Client: A tryptophan sits on a helix of my target, an MmcQ/YjbR family DNA-binding protein from Microbacteriaceae. What would a nanobody need to bind the surface around it?

The target sequence is: MSVDQDNDVLVTSDGLRARGRLFAFMDGNDLVVALPEARARDLIQRAVGYEFEATGHPGRAWVRIRDRQLWSELAREAHEYVGEPPVGGDS

The starting nanobody is: DVQLQASGGGSVQAGGSLRLSCVASQNIVNIKYMGWYRQVPGSQRERVALIYALITLYAGSVEGRFTISRDNAKNSIYLQMNNLKPEDSAVYYCRALDGNDYWGQGTQVTVSS

Folding the sequences together gives this model.
């Protein structure tokens, strides 16, 4: 019987993980979150977020967020993004 | 070595409110992660709410009804639980992580319909 830990938030020394994937961490006084590329680009275009280069996590767009009022909402978005299972229509 | 003492549980009818408290034996100002978890017998312990730095995150089943907060001056975190439902019945545990993983002993919440 497998344990479904994949959707839970795990706290590690590097930040917050779900499904073994880092989705949020602090870099200095800023939050960095993993988001879908289109969402990340939109936030950067609106000057809400800033590009962040993160090694070790290819295929994900990382966005630096300085506005603390947005941190919880964007961390929740990032958690949902990395915690979603693959679409079941393609086996 | 951090000791966590959870309290504030009890019995309440559906729609009611409870406030859980978790007091730490040491200063918590430098602890990045604190949270509340719950467990029903026979199930895994599940995350209800957490604070990571200034971020609060909630389980979907409690979003909009529960609020986690932190008072560093009192070395405490709290869980305000509103509009309680029978499915919220569980033992609630507080947790702190600062390189070492610390858990409180738990406090029982029972919500009757």
């Amino acid at each position: 019987m497998s344990v479904d830990q994949d959707n839970d938030v795990l706290v590690t020394s590097d930040g917050l993980r779900a499904r073994g994937r880092l989705f949020a961490f602090m870099d200095g006084n800023d939050l960095v979150v993993a988001l879908p590329e289109a969402r990340a680009r939109d936030l950067i275009q609106r000057a809400v977020g800033y590009e962040f280069e993160a090694t070790g996590h290819p295929g994900r767009a990382w966005v630096r967020i300085r506005d603390r009022q947005l941190w919880s909402e964007l961390a929740r978005e990032a958690h949902e993004y990395v915690g979603e299972p693959p679409v079941g229509g393609d086996s | 070595d951090v000791q966590l003492q959870a309290s504030g549980g009890g019995s309440v009818q559906a729609g009611g409110s409870l406030r859980l408290s978790c007091v730490a034996s040491q200063n918590i100002v430098n602890i990045k992660y604190m949270g509340w978890y719950r467990q029903v017998p026979g199930s895994q312990r599940e995350r209800v709410a957490l604070i990571y730095a200034l971020i609060t995150l909630y389980a979907g089943s409690v979003e909009g009804r529960f609020t986690i907060s932190r008072d560093n001056a009192k070395n405490s975190i709290y869980l305000q639980m509103n509009n309680l439902k029978p499915e919220d019945s569980a033992v609630y545990y507080c947790r702190a992580l600062d390189g070492n993983d610390y858990w409180g002993q738990g406090t029982q919440v029972t919500v009757s319909s």

Consultant: Every structure and outcome here comes from a computer prediction, with nothing measured in a lab. Nanobody numbering is sequential, and all mutations are in the binder.

Client: The start has no reliable pose, so its contacts are unknown. Should Y52->K/L57->A, in the CDR2 loop, be considered a predicted gain-of-binding variant?

Consultant: No, it is predicted to lose binding. It also lacks a reliable pose, so contacts cannot explain why. We keep the start.

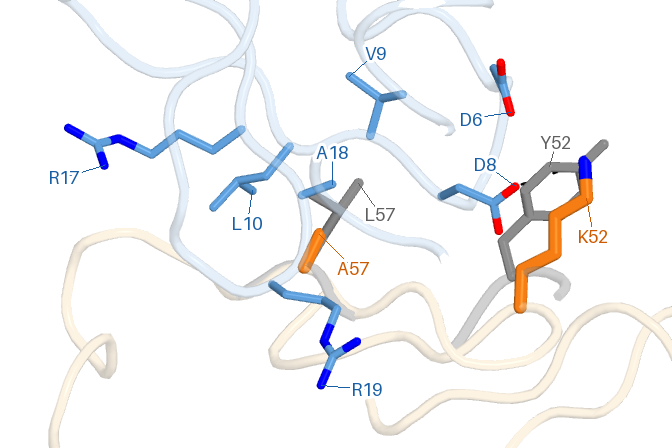
Y52->K/L57->A near target D8, V9 and R17, with the old binder laid onto the new pose, old side chains gray, new ones orange and target residues blue. Throughout, dashed lines are the polar contacts of just the one model drawn; the text follows the consensus of the predictions, so the two can differ.

Client: Is Y33->A/I55->V, in CDR1 and CDR2, predicted to bind less well than the start?

Consultant: No, far better binding is predicted, and this becomes the best design so far. A definite pose appears, with binder A33 against target V11 on a strand, and binder V55 against target L31 and the helix tryptophan, W71. Smaller side chains may let the loops settle closer, though neither mutation can be credited alone.

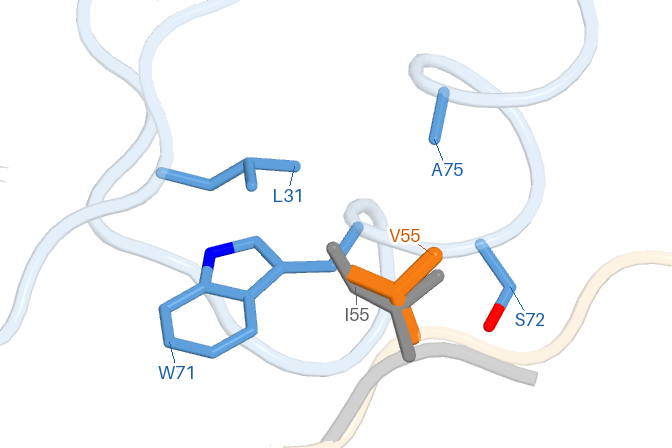
I55->V beside target L31, W71, S72 and A75.

Client: Binder K32 now hydrogen-bonds to the backbone of target S13, and binder L57 rests on target F23, A75 and R76. In the model, does K32->N/L57->E tighten or loosen the complex?

Consultant: It loosens the modelled complex greatly, leaving no trustworthy pose. A charge in leucine's largely nonpolar seat may be costly, but losing the lysine could also matter.

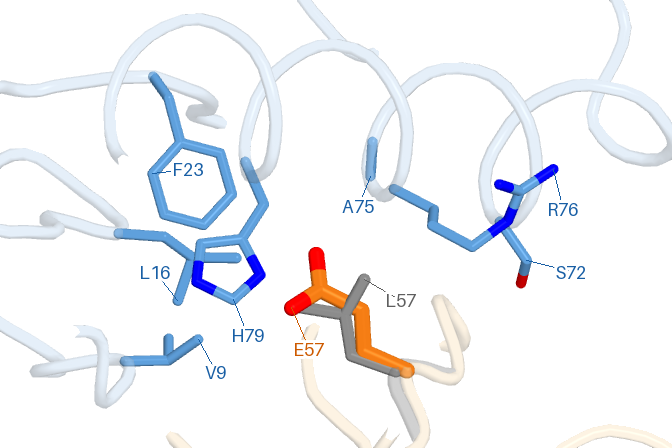
L57->E laid onto the earlier pose, near target F23, A75 and R76.

Client: In CDR3, binder R95 only grazes target V3. Does R95->W count as a predicted gain of binding?

Consultant: No, predicted binding falls. The tryptophan reaches target V11, but the pose moves. Despite some new contacts, binder R47 loses its salt bridge to target D8, and binder L50 leaves target V9. The rearrangement seems to cost more than it returns.

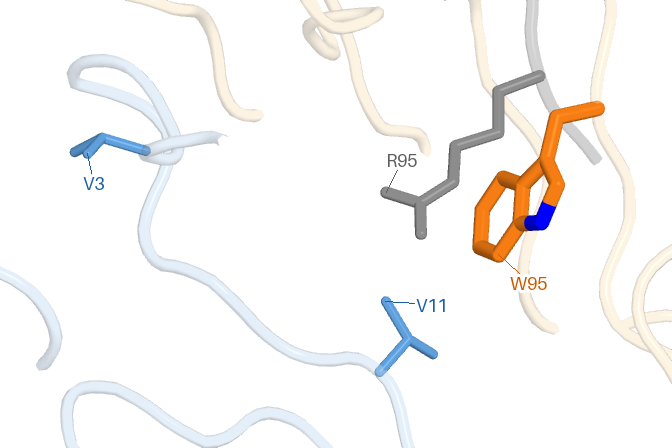
R95->W beside target V3 and V11.

Client: Binder V55 touches target L31 and W71. Is weaker binding predicted for V55->A?

Consultant: No, comparable binding is expected, and valine stays. Alanine still meets target W71, though no longer L31, and a shift takes binder L57 off target F23. A small nonpolar group appears sufficient here.

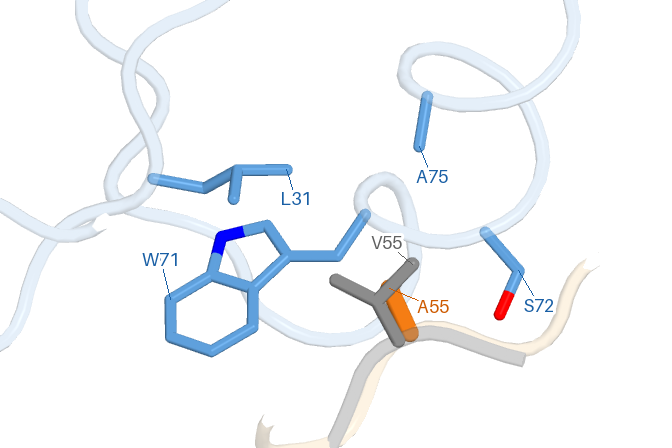
V55->A near target L31 and W71.

Client: Binder Y52 lies against target V11, L16 and M26. Does Y52->L tighten or loosen the modelled complex?

Consultant: It loosens the modelled complex sharply, and the placement becomes uncertain. Leucine is nonpolar too, so these strand residues may need the breadth of a ring.

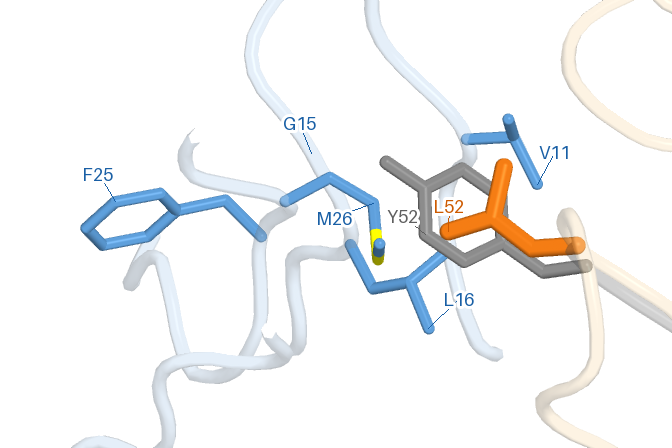
Y52->L near target V11, L16, F25 and M26.

Client: Is Y52->K, at that same strand patch, expected to be a gain-of-binding variant?

Consultant: No, a large loss is predicted, with no dependable pose. A flexible, charged chain is probably a poor substitute for a ring on a hydrophobic surface.

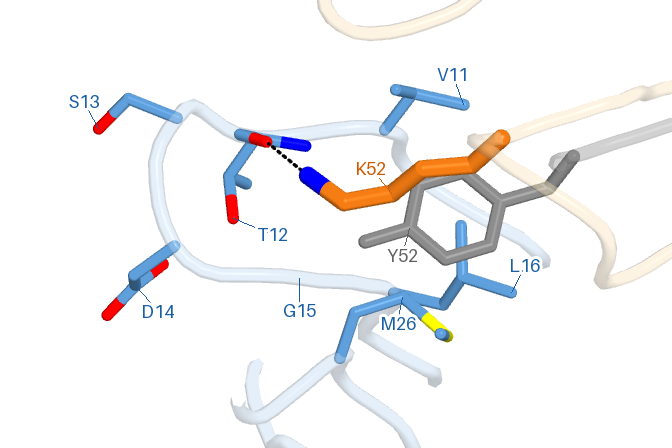
Y52->K near target V11, D14, L16 and M26.

Client: The next step, V55->Y, replaces the valine beside target L31 and W71. Is weaker binding predicted than for the best design so far?

Consultant: Yes, much weaker binding is predicted. The tyrosine lies against target L16, A75 and R76 instead, and the binder shifts, losing the salt bridge from its R47 and the packing of its R47 and L50 against target V9. The ring is likely too big for valine's place.

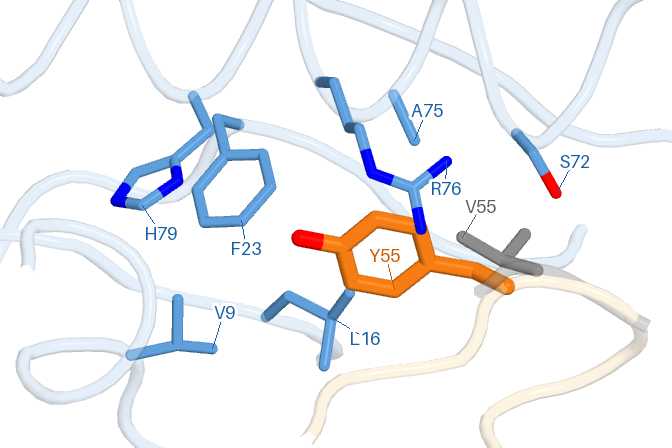
V55->Y near target L16, A75 and R76.

Client: And L57->H, where leucine covers target F23, A75 and R76? Is the computed complex tighter or looser?

Consultant: The computed complex is looser. Histidine meets target V9 instead, and the altered pose gains hydrogen bonds but gives up the salt bridge to target D8. The more polar ring may suit leucine's patch less well.

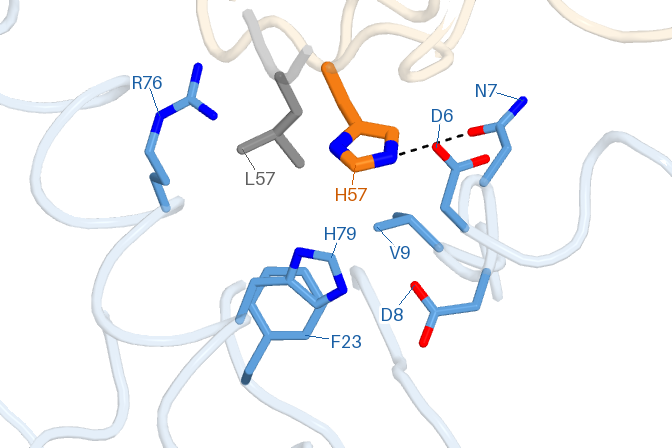
L57->H near target V9, F23, R76 and H79.

Client: Binder V55 contacts target L31 and W71, while binder T56 hydrogen-bonds to target S72 through both backbone and side chain. Should V55->N/T56->L be considered a gain?

Consultant: No, predicted binding drops steeply, and no pose is convincing. The pair puts an amide at a nonpolar contact and removes a hydrogen-bonding hydroxyl. Either could be responsible.

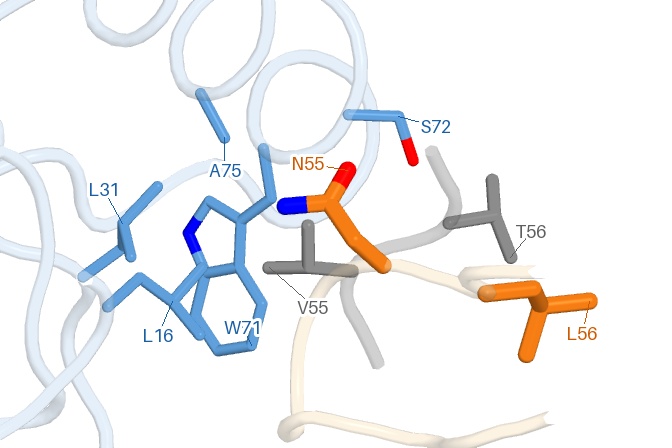
V55->N/T56->L near target L31, W71 and S72.

Client: Binder L50 touches target V9 and V11, and binder Y52 spans target V11, L16 and M26. Would L50->I/Y52->V be expected to bind less well?

Consultant: Yes, weaker binding is expected. In a shifted pose, isoleucine keeps only target V9, valine scarcely reaches target L16, and binder A53 leaves target M26. Thinner coverage of the strands is the likely cause.

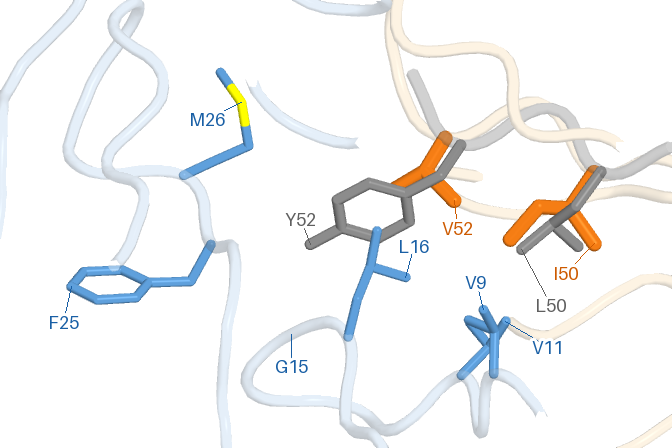
L50->I/Y52->V near target V9, V11, L16 and M26.

Client: At those same strand contacts, does L50->M/Y52->Q tighten or loosen the modelled complex?

Consultant: It loosens the modelled complex severely, and the binder cannot be placed reliably. Trading the ring for a polar amide plausibly hurts, although methionine's share cannot be separated.

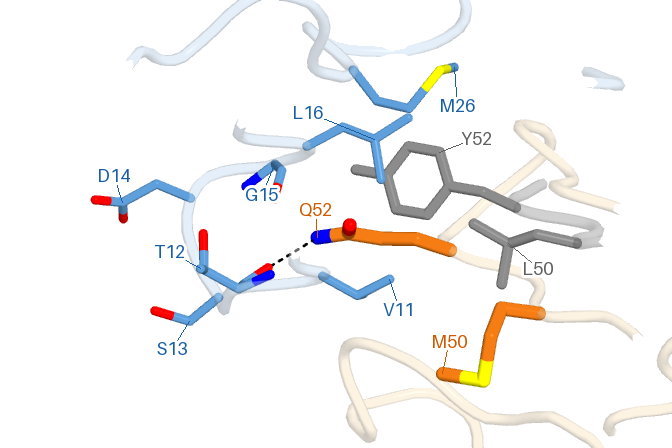
L50->M/Y52->Q near target V11, L16 and M26.

Client: Y52->I alone replaces the tyrosine on target V11, L16 and M26. Is it expected to gain binding?

Consultant: No, the prediction is a heavy loss, without a settled pose. A branched chain apparently cannot stand in for a flat ring. The contacts do not explain why L50->I/Y52->V suffers less.

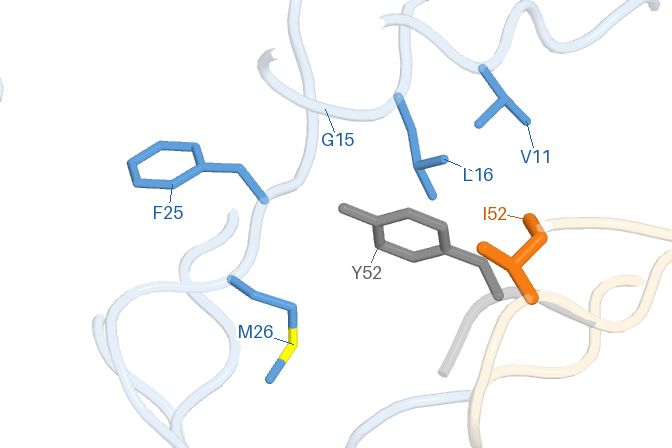
Y52->I near target V11, L16, F25 and M26.

Client: Is Y52->W, replacing that same tyrosine, predicted to bind less well?

Consultant: No, better binding is predicted, making this the best design so far. Tryptophan keeps target L16 and M26, gives up V11, and adds F25 and L31, while binder A53 loses touch with target M26. The larger aromatic surface probably fills this hydrophobic patch more fully.

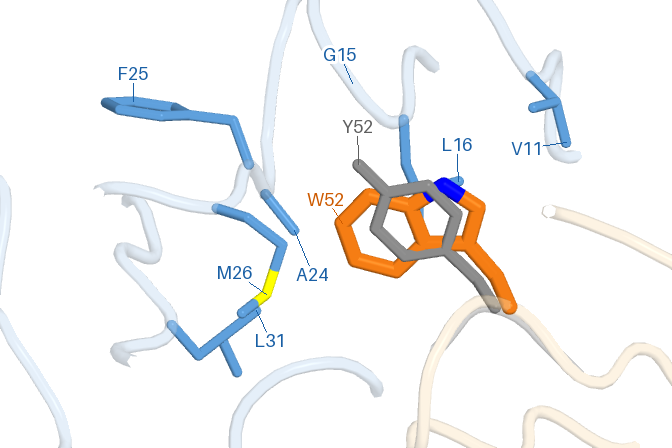
Y52->W among target L16, F25, M26 and L31.

Client: Binder A53 now has no consistent contact, and binder L97, in CDR3, leans on target V11. In the model, does A53->G/L97->Q tighten or loosen the complex?

Consultant: It tightens the modelled complex, and both mutations join the best design so far. Glycine makes no lasting contact, while glutamine stays against target V11 and hydrogen-bonds to the backbone of target V9 and V11. Binder K32 gains target V11, and binder framework residue Y37 touches target V3 and hydrogen-bonds to target D8.

In exchange, binder R47 loses its salt bridge, binder V55 leaves target L31, and binder L57 loses a contact with target V9. An amide satisfying exposed backbone is an appealing explanation, but glycine's flexibility may contribute too.

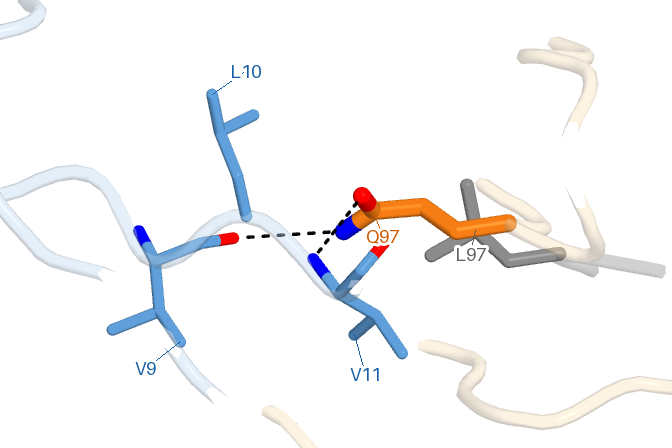
L97->Q beside target V9, L10 and V11.

Client: Binder W52 now covers target L16, A24, F25, M26 and L31, and binder V55 meets target W71. Should W52->Y/V55->A be considered a predicted gain-of-binding variant?

Consultant: No, it is predicted to bind far less well. Tyrosine keeps that patch except for target A24, and alanine still meets target W71. Binder R47 regains its salt bridge, but binder K32 and Y37 lose their new contacts. Since V55->A is neutral in an earlier design, the smaller ring is the likelier cause, though this step does not isolate it.

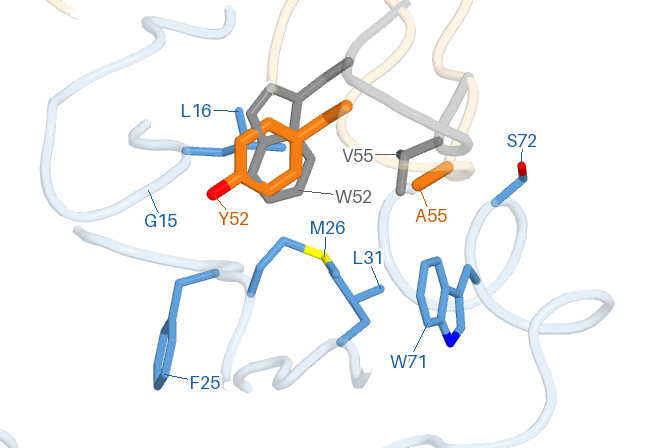
W52->Y/V55->A near target L16, F25, M26, L31 and W71.

Client: Binder A33 sits against target V11, and binder T56 hydrogen-bonds to target S72. Would A33->Y/T56->A be expected to bind less well than the best design so far?

Consultant: Yes, much weaker binding is expected. Tyrosine still touches target V11, but alanine keeps only the backbone bond to target S72. Again the salt bridge returns while binder K32 and Y37 lose contacts. Crowding by the ring, the missing hydroxyl, or both could explain it.

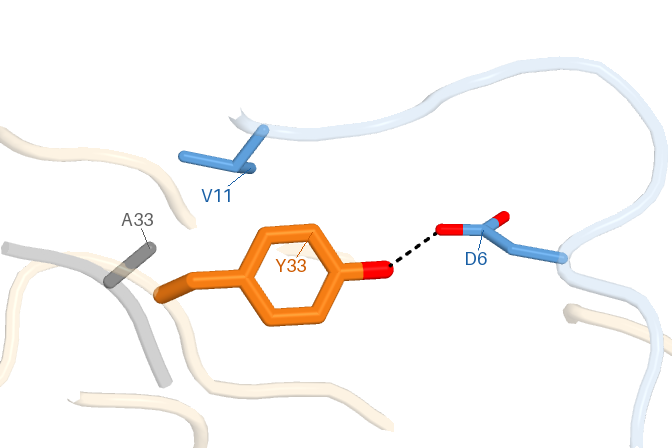
A33->Y near target D6 and V11.

Client: Which design is best overall?

Consultant: The one carrying Y33->A/Y52->W/A53->G/I55->V/L97->Q. It has a confidently modelled interface and is predicted to bind far better than the start.

Its sequence is: DVQLQASGGGSVQAGGSLRLSCVASQNIVNIKAMGWYRQVPGSQRERVALIWGLVTLYAGSVEGRFTISRDNAKNSIYLQMNNLKPEDSAVYYCRAQDGNDYWGQGTQVTVSS

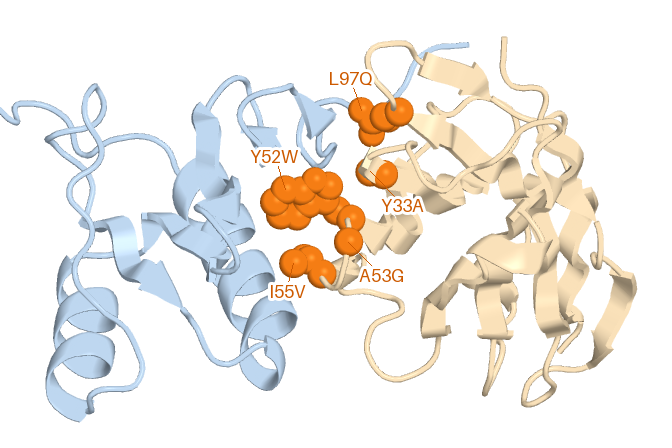
The whole final complex, with the target pale blue, the binder pale orange and side chains that differ from the start as orange spheres.

Client: So what does this target want from a binder?

Consultant: The predictions favor a CDR2 that bridges strands and helix. That means a broad aromatic at binder position 52, preferably tryptophan, over target L16, F25, M26 and L31. Along the helix, they favor a small nonpolar residue at binder position 55 against target W71, threonine at 56 bonding to target S72, and leucine at 57 on target F23, A75 and R76.

Around target V9 and V11, the favored binder has L50, a small A33 and a hydrogen-bonding Q97, accompanied by G53, though the evidence for these and for T56 comes from paired mutations. Binder framework residues Y37, Q44, R45, R47 and W103 hold the target's N-terminal stretch, and binder R95 forms a salt bridge with target D8.

In the binder, the predictions argue against nonaromatic residues at 52, bulky rings at 55 or 95, and polar or charged replacements at 57. They also caution against judging by a single bond, since the best design does without the salt bridge from binder R47 that some much poorer variants have.